A nanobody against a PilZ domain-containing protein from Uliginosibacterium

The starting design is a 120-residue nanobody that sits against the beta strands of its target, a PilZ domain-containing protein from Uliginosibacterium, using all three CDR loops. None of these binders has been made or assayed, so structures and binding effects alike are computed predictions.

Target sequence: MLVQLMEVGDIPKDTGGAEKRSSARKRVHWRMLILLNAGEKKPGYVVDVSEGGMQLQSIHSFPTGSVLDVAVFVPDARKAGSYLPTRFQCKVAYQVLKGSEVVLGVAFVGAEDEALQRLRAAMNMS

Starting nanobody: QVQLVESGGGLVQAGGSLRLSCAASGSISKPAFMGWYRQAPGKQREVVATSNMVGIAYYADSVKGRFTISRDNDKNTVDLQMNNLKPEDTADYYCRAEEIRSPDLFDDYWGQGTQVTVSS

The two are predicted to dock like this:
Amino acid sequence: MLVQLMEVGDIPKDTGGAEKRSSARKRVHWRMLILLNAGEKKPGYVVDVSEGGMQLQSIHSFPTGSVLDVAVFVPDARKAGSYLPTRFQCKVAYQVLKGSEVVLGVAFVGAEDEALQRLRAAMNMS
Amino acid sequence: QVQLVESGGGLVQAGGSLRLSCAASGSISKPAFMGWYRQAPGKQREVVATSNMVGIAYYADSVKGRFTISRDNDKNTVDLQMNNLKPEDTADYYCRAEEIRSPDLFDDYWGQGTQVTVSS
Repeated sequence: MLVQLMEVGDIPKDTGGAEKRSSARKRVHWRMLILLNAGEKKPGYVVDVSEGGMQLQSIHSFPTGSVLDVAVFVPDARKAGSYLPTRFQCKVAYQVLKGSEVVLGVAFVGAEDEALQRLRAAMNMS
Repeated sequence: QVQLVESGGGLVQAGGSLRLSCAASGSISKPAFMGWYRQAPGKQREVVATSNMVGIAYYADSVKGRFTISRDNDKNTVDLQMNNLKPEDTADYYCRAEEIRSPDLFDDYWGQGTQVTVSS
């Protein structure tokens, strides 16, 4: 599976200073909240993640182009069983209805460096 | 260890404007929500407006179209622009910040309040 994601430009080919490929994706099942206002928090799961975005599973839909504030409970690579609340600003690129739920494909449009570091660390967990 | 400091309250004539500002300091990291609540004498505290980090806002019906909330995420500040003020807007205005601990637990922080008085 991962081989086909790396076969063209993604396969590491060279060389002493290997550069990270941002298109790799990992299937996950991490809790998350879409943060709307003080009384409204829409729970769901991150089901797919990459350096540039993720897929969210929720019962709520949002129009393509919406910018969402999302708190993801990212597994702590330093401590098994622990999670780190990690914030991402996400633009909805697409949505797919699946029964009573929605899968939202989102791209990151804002994140602190620490959030991206936590994400990368968690993506490298086995 | 977290402080919320409000400013901008005062006395204003009906139809006038005020801008409230609130700054969060201390060990707070990117509040999930910041917002404004108010309490008039003899009444329960009520929400006025809230905002998340990307500007998704909630407004009470009584202030829609007159009040505008805005956040500066780099400074952890939240402002409330109050236009066309009415005597019924007279209240103590409180800043609130909500921070995420877990999917089911949020910490609440409140400021000391700033008084707004709207005279007729």

Numbering runs sequentially along each chain, without an antibody scheme. In CDR1, K30 forms a salt bridge with target E112, and F33 rests on target L35 and L36. In CDR2, N52, M53, V54 and Y58 lie against target D69, R87, Q89 and N37, respectively. In CDR3, E98 and D104 pair with target K41 and R31, while I100, P103 and F106 cover a patch that includes target L33, L35 and F73. Each trial mutates the parent sequence, meaning the best design so far, and is compared with it.

1. Y58->K is predicted to strengthen binding. The CDR2 tyrosine lies against target N37, which the lysine only grazes. Binder M53 moves from target R87 to Q89, and binder F106 gains contact with target L35, so the benefit may come from the surrounding residues settling differently. K58 is carried forward.

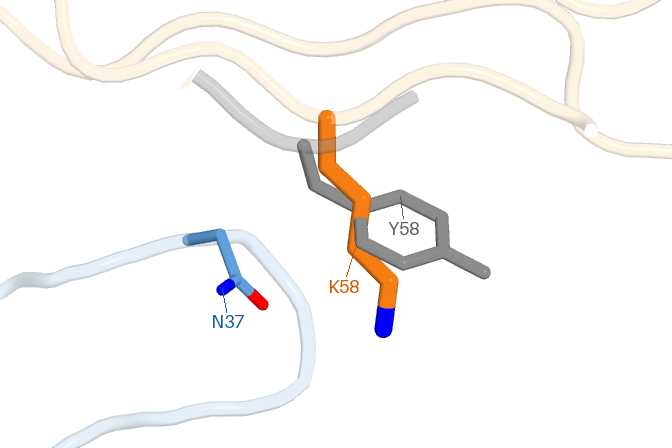
Y58->K beside target N37, with the old side chain gray, the new one orange and the target blue. Dashes in these pictures mark polar contacts in a single prediction; the discussion ignores those that don't recur across predictions.

2. F33->N sharply reduces predicted binding. In the parent sequence, this CDR1 ring contacts target L35, N37, A38 and K41, whereas the small, polar asparagine only skims the area. Binder N52 also loses its hydrogen bonds to the backbone of target L35 and L36, suggesting that the ring helps seat CDR2. F33 stays.

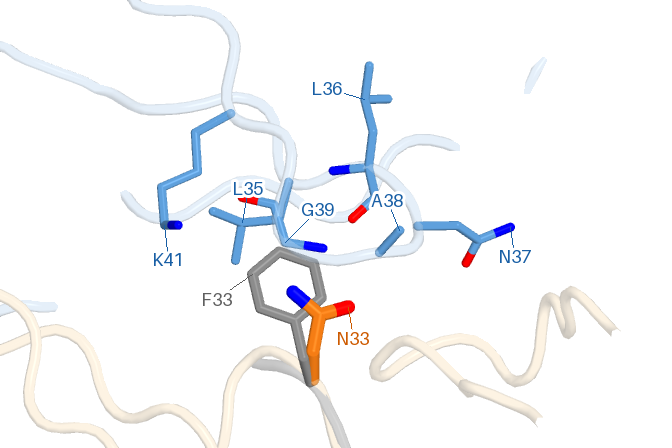
F33->N with target L35, N37, A38 and K41.

3. With R101->G, computed binding goes down steeply. The CDR3 arginine makes only glancing contact with target P85, yet the mutant cannot be placed reliably on the target. That contact hardly explains the loss, though glycine may leave the loop too flexible. R101 is retained.

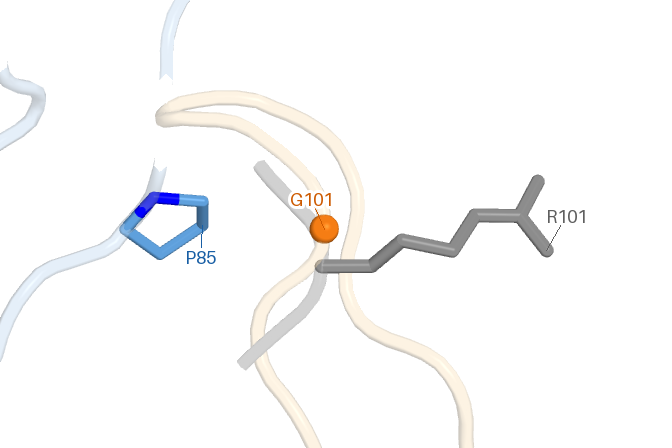
R101->G near target P85.

4. P31->L lowers predicted affinity. The CDR1 proline brushes target R87, and after the mutation both L31 and binder S29 make backbone hydrogen bonds to that arginine. However, binder K30 loses its own bond to it, along with the salt bridge to target E112. Proline probably holds the loop in a more useful shape, and it stays.

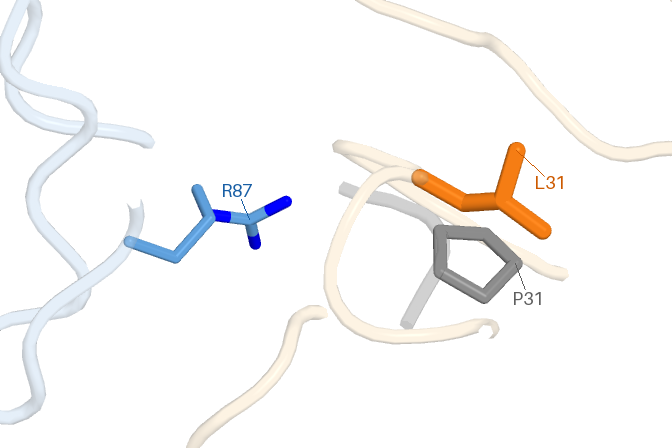
P31->L beside target R87.

5. With A32->V, the modelled interface deteriorates badly. The CDR1 alanine lightly touches target L35, D69 and R87. Valine presses more closely on target L35, but binder N52 loses its bonds to the target backbone and binder M53 leaves target Q89. The branched side chain seems to disturb the fit of CDR2, and the parent sequence stands.

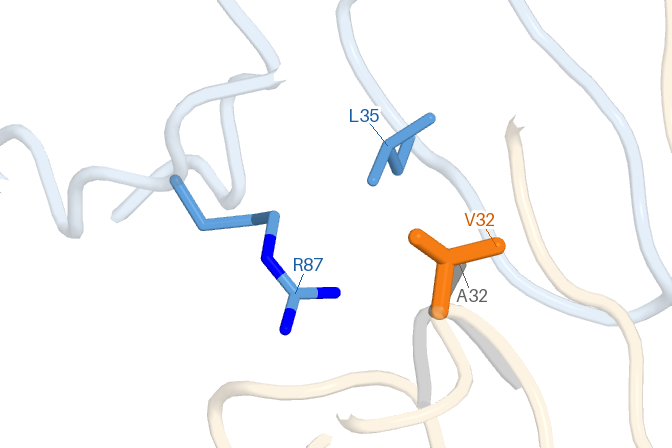
A32->V with target L35 and R87.

6. N52->Y is predicted to weaken binding greatly. The CDR2 asparagine hydrogen-bonds to the backbone of target L35 and L36. Tyrosine bonds to that of target L36 and G39 and adds packing, but the pose shifts and binder F33 comes away from target L35 and N37. The larger residue apparently fits only at its neighbours' expense. N52 stays.

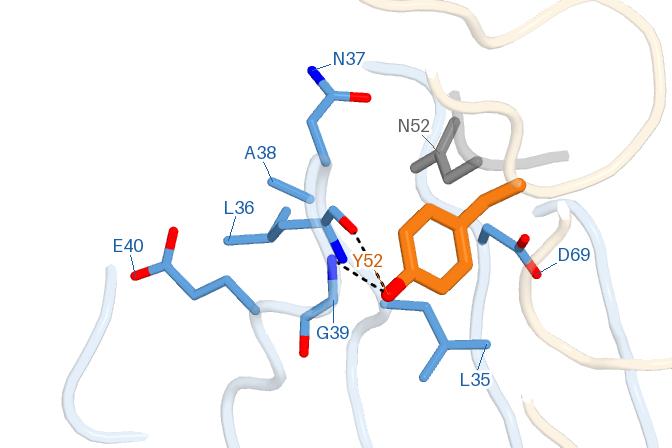
N52->Y with target L35 through E40 and D69.

7. S102->I reduces predicted binding. Serine and isoleucine alike scarcely reach target F73 from this CDR3 position. Binder E99 gains a salt bridge with target R87, while binder I100 loses target L35. Isoleucine may add hydrophobic surface with nowhere to bury it, and the mutation is dropped.

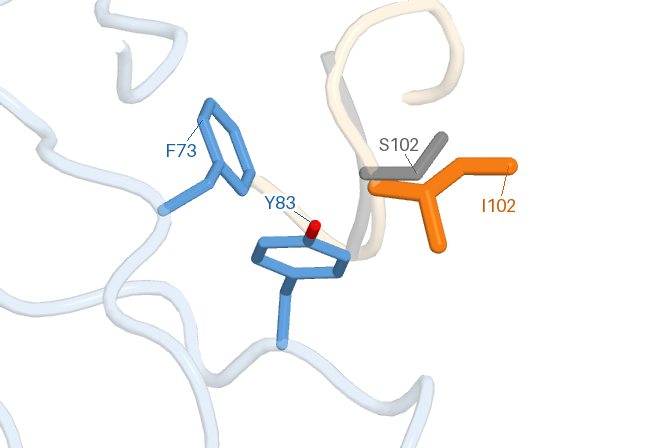
S102->I near target F73 and Y83.

8. With F33->Q, predicted affinity falls steeply. Glutamine keeps contact with target A38 and hydrogen-bonds to the backbone of target G39, but gives up the ring's packing against target L35, N37 and K41. Binder N52 again loses its bonds to the target backbone. The new polar contact appears a poor exchange for a broad aromatic face, and F33 remains.

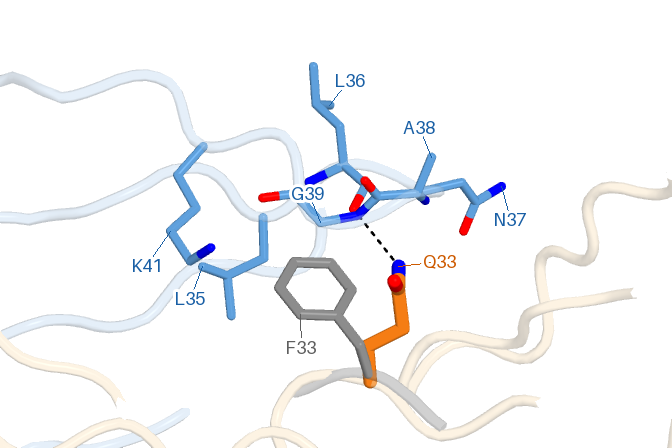
F33->Q with target L35 through G39 and K41.

9. S102->N leaves predicted binding essentially unchanged. Contact with target F73 remains marginal, and binder I100 trades target L35 for A71. Since the L35 contact also disappears with isoleucine, its loss alone is unlikely to explain that earlier result. The position may simply prefer a polar residue. The parent sequence keeps S102.

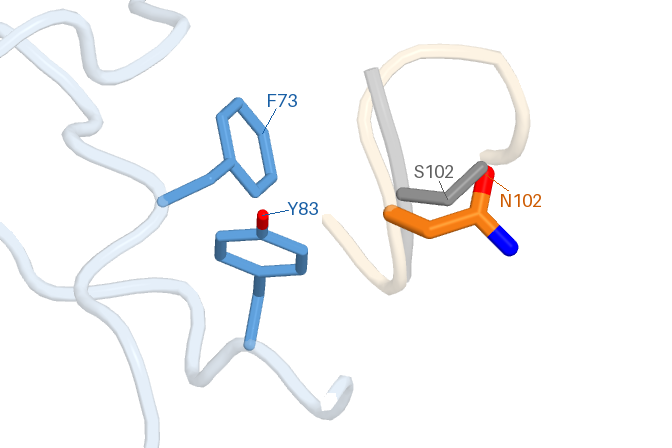
S102->N near target F73 and Y83.

10. P31->Q sends computed binding far down. The mutant has no dependable pose, so its contacts cannot be read. Proline itself hardly meets target R87, which again suggests, as with leucine, that its value lies in restraining the CDR1 backbone. P31 is kept.

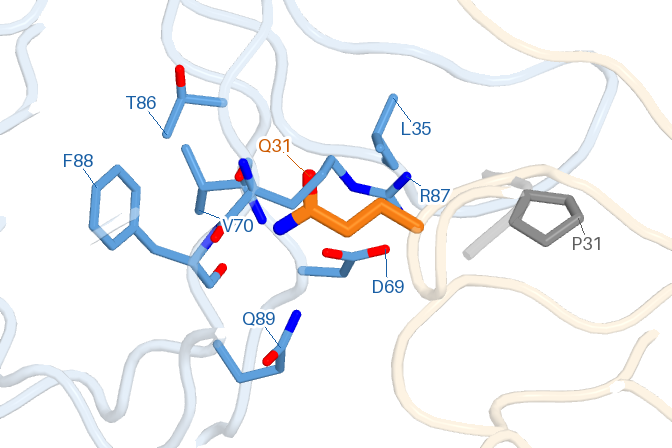
P31->Q laid onto the parent pose, with target L35, D69, V70 and T86 through Q89.

11. A32->S is predicted to weaken binding. Serine keeps alanine's light contacts with target L35, D69 and R87, but neighbouring binder F33 moves toward target G39 and off L35, N37 and K41. Even an added hydroxyl seems enough to unseat the ring. A32 stays.

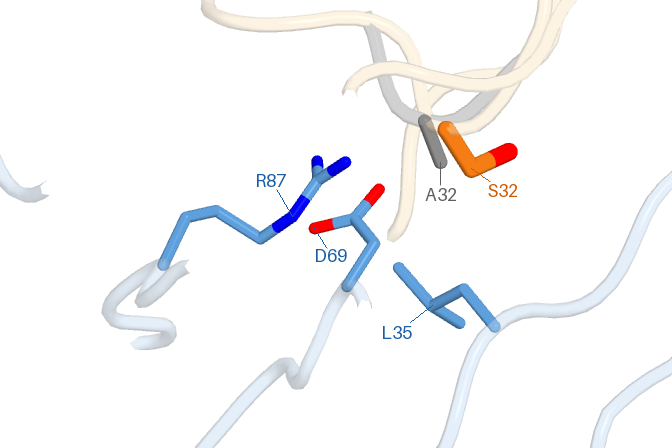
A32->S with target L35, D69 and R87.

12. With A57->T, predicted affinity rises. Neither residue makes a persistent contact with the target from this CDR2 position, and binder I100 loses its contact with target L35. The contacts do not explain the gain, although threonine might favor the local backbone shape. T57 joins K58 in the parent sequence.

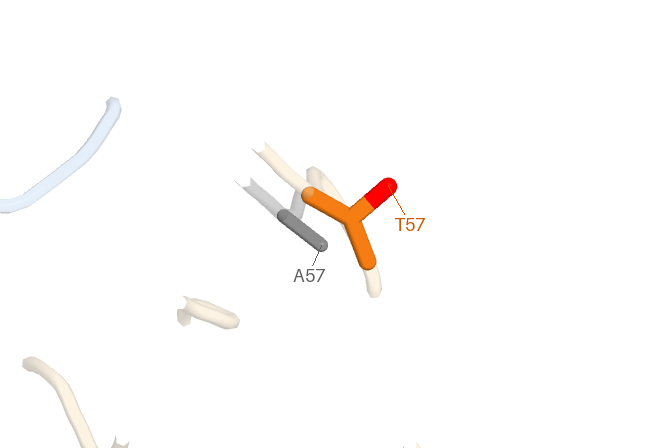
A57->T, with no target residue close enough to be drawn.

13. With A32->Y, the modelled interface deteriorates. Where alanine only grazes the target, tyrosine lies against target L35 and K41 and hydrogen-bonds to K41 and the G39 backbone. Binder F33, however, loses target L35, L36 and N37. The two rings probably compete for the same patch, and the mutation is not kept.

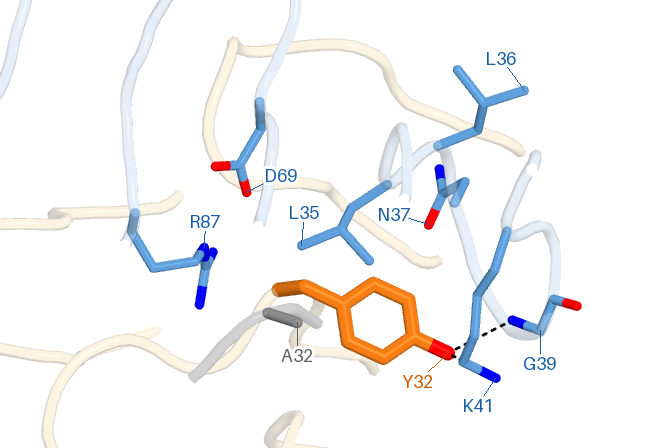
A32->Y among target residues including L35, G39 and K41.

14. A32->K greatly reduces predicted binding. Alanine sits just within reach of target L35 and R87, while the lysine variant finds no reliable placement. A long, positive side chain near that arginine could be crowded or repelled, but there is no trustworthy pose to confirm this. A32 remains.

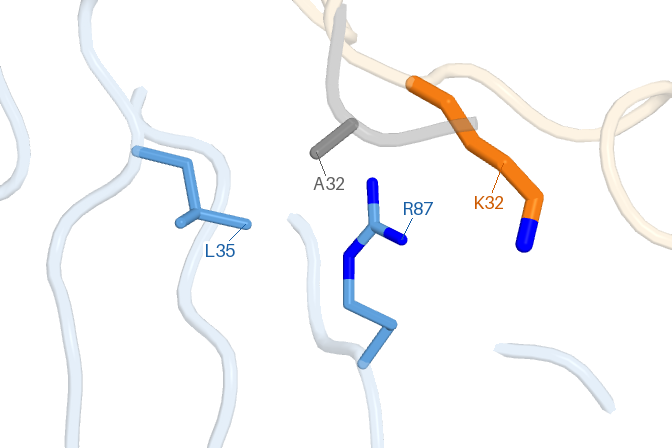
A32->K laid onto the parent pose, with target L35 and R87.

15. With F33->I, computed binding goes down sharply. Phenylalanine spans target L35 through A38 and K41, whereas isoleucine retains packing only with target N37. Binder F106 also loses target L35. Taken with the asparagine and glutamine results, this suggests that the site needs a large, flat side chain as well as a hydrophobic one. F33 stays.

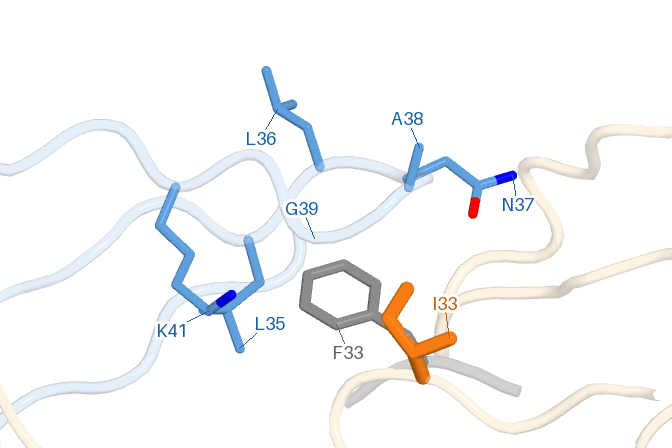
F33->I with target L35 through G39 and K41.

16. After K30->R, predicted affinity is about the same. Both CDR1 residues make a backbone hydrogen bond to target R87 and a salt bridge with target E112. Arginine adds packing against that glutamate and a hydrogen bond to target Q89 without evident benefit, so the shared positive charge may be what matters. K30 is retained.

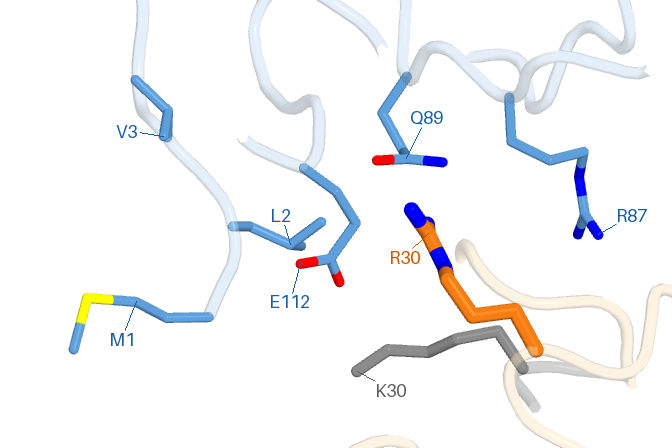
K30->R among target residues including R87, Q89 and E112.

17. With I100->P, the modelled interface improves. In the parent sequence this CDR3 isoleucine rests on target F73. Proline rests on target A71 instead, and neighbouring binder E99 gains a salt bridge with target R87. That bridge also appears with S102->I, so it is no guarantee of improvement, and proline may help by stiffening the loop while keeping a nonpolar contact. P100 is carried forward.

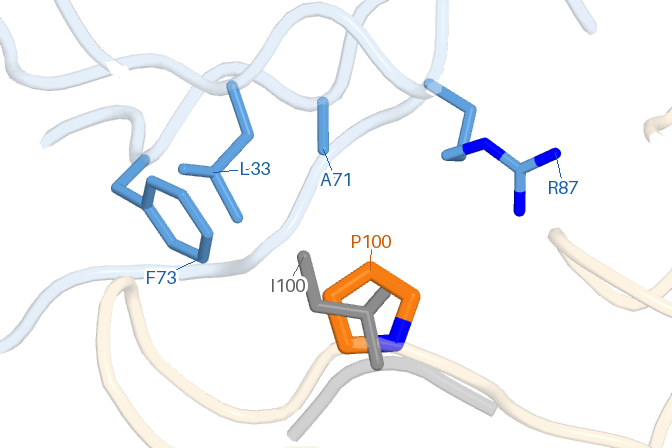
I100->P with target L33, A71, F73 and R87.

The best design overall is Y58->K/A57->T/I100->P. Its predicted binding is greatly improved over the start, and its interface is modelled with confidence.

Final nanobody: QVQLVESGGGLVQAGGSLRLSCAASGSISKPAFMGWYRQAPGKQREVVATSNMVGITKYADSVKGRFTISRDNDKNTVDLQMNNLKPEDTADYYCRAEEPRSPDLFDDYWGQGTQVTVSS

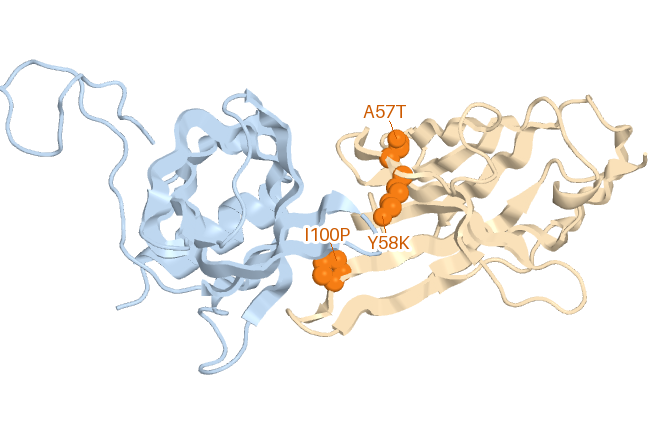
The final complex, with the target pale blue, the binder pale orange and the side chains of Y58->K/A57->T/I100->P as orange spheres.

The predictions favor a binder that covers the target's nonpolar strand surface and pairs with the charges around it. Binder position 33 wants a phenylalanine over target L35 through A38 and K41, and position 52 a compact asparagine that bonds to the target backbone at L35 and L36. Nonpolar binder M53 and V54 cover target V67 through D69 and Q89, while binder P100, P103 and F106 cover target A71, F73, L33 and L35. Binder position 30 suits lysine or arginine opposite target E112, and the acidic binder residues E98, E99 and D104 meet target K41, R87 and R31, respectively.

Binder residues with little direct contact matter too: the predictions favor P31, A32, T57, K58, R101 over glycine, and a small polar residue at 102. They argue against replacing the ring at 33 with an amide or aliphatic side chain, enlarging 32 or 52, or loosening the loops. Above all, they disfavor new contacts that come at the cost of dislodging binder F33 or N52.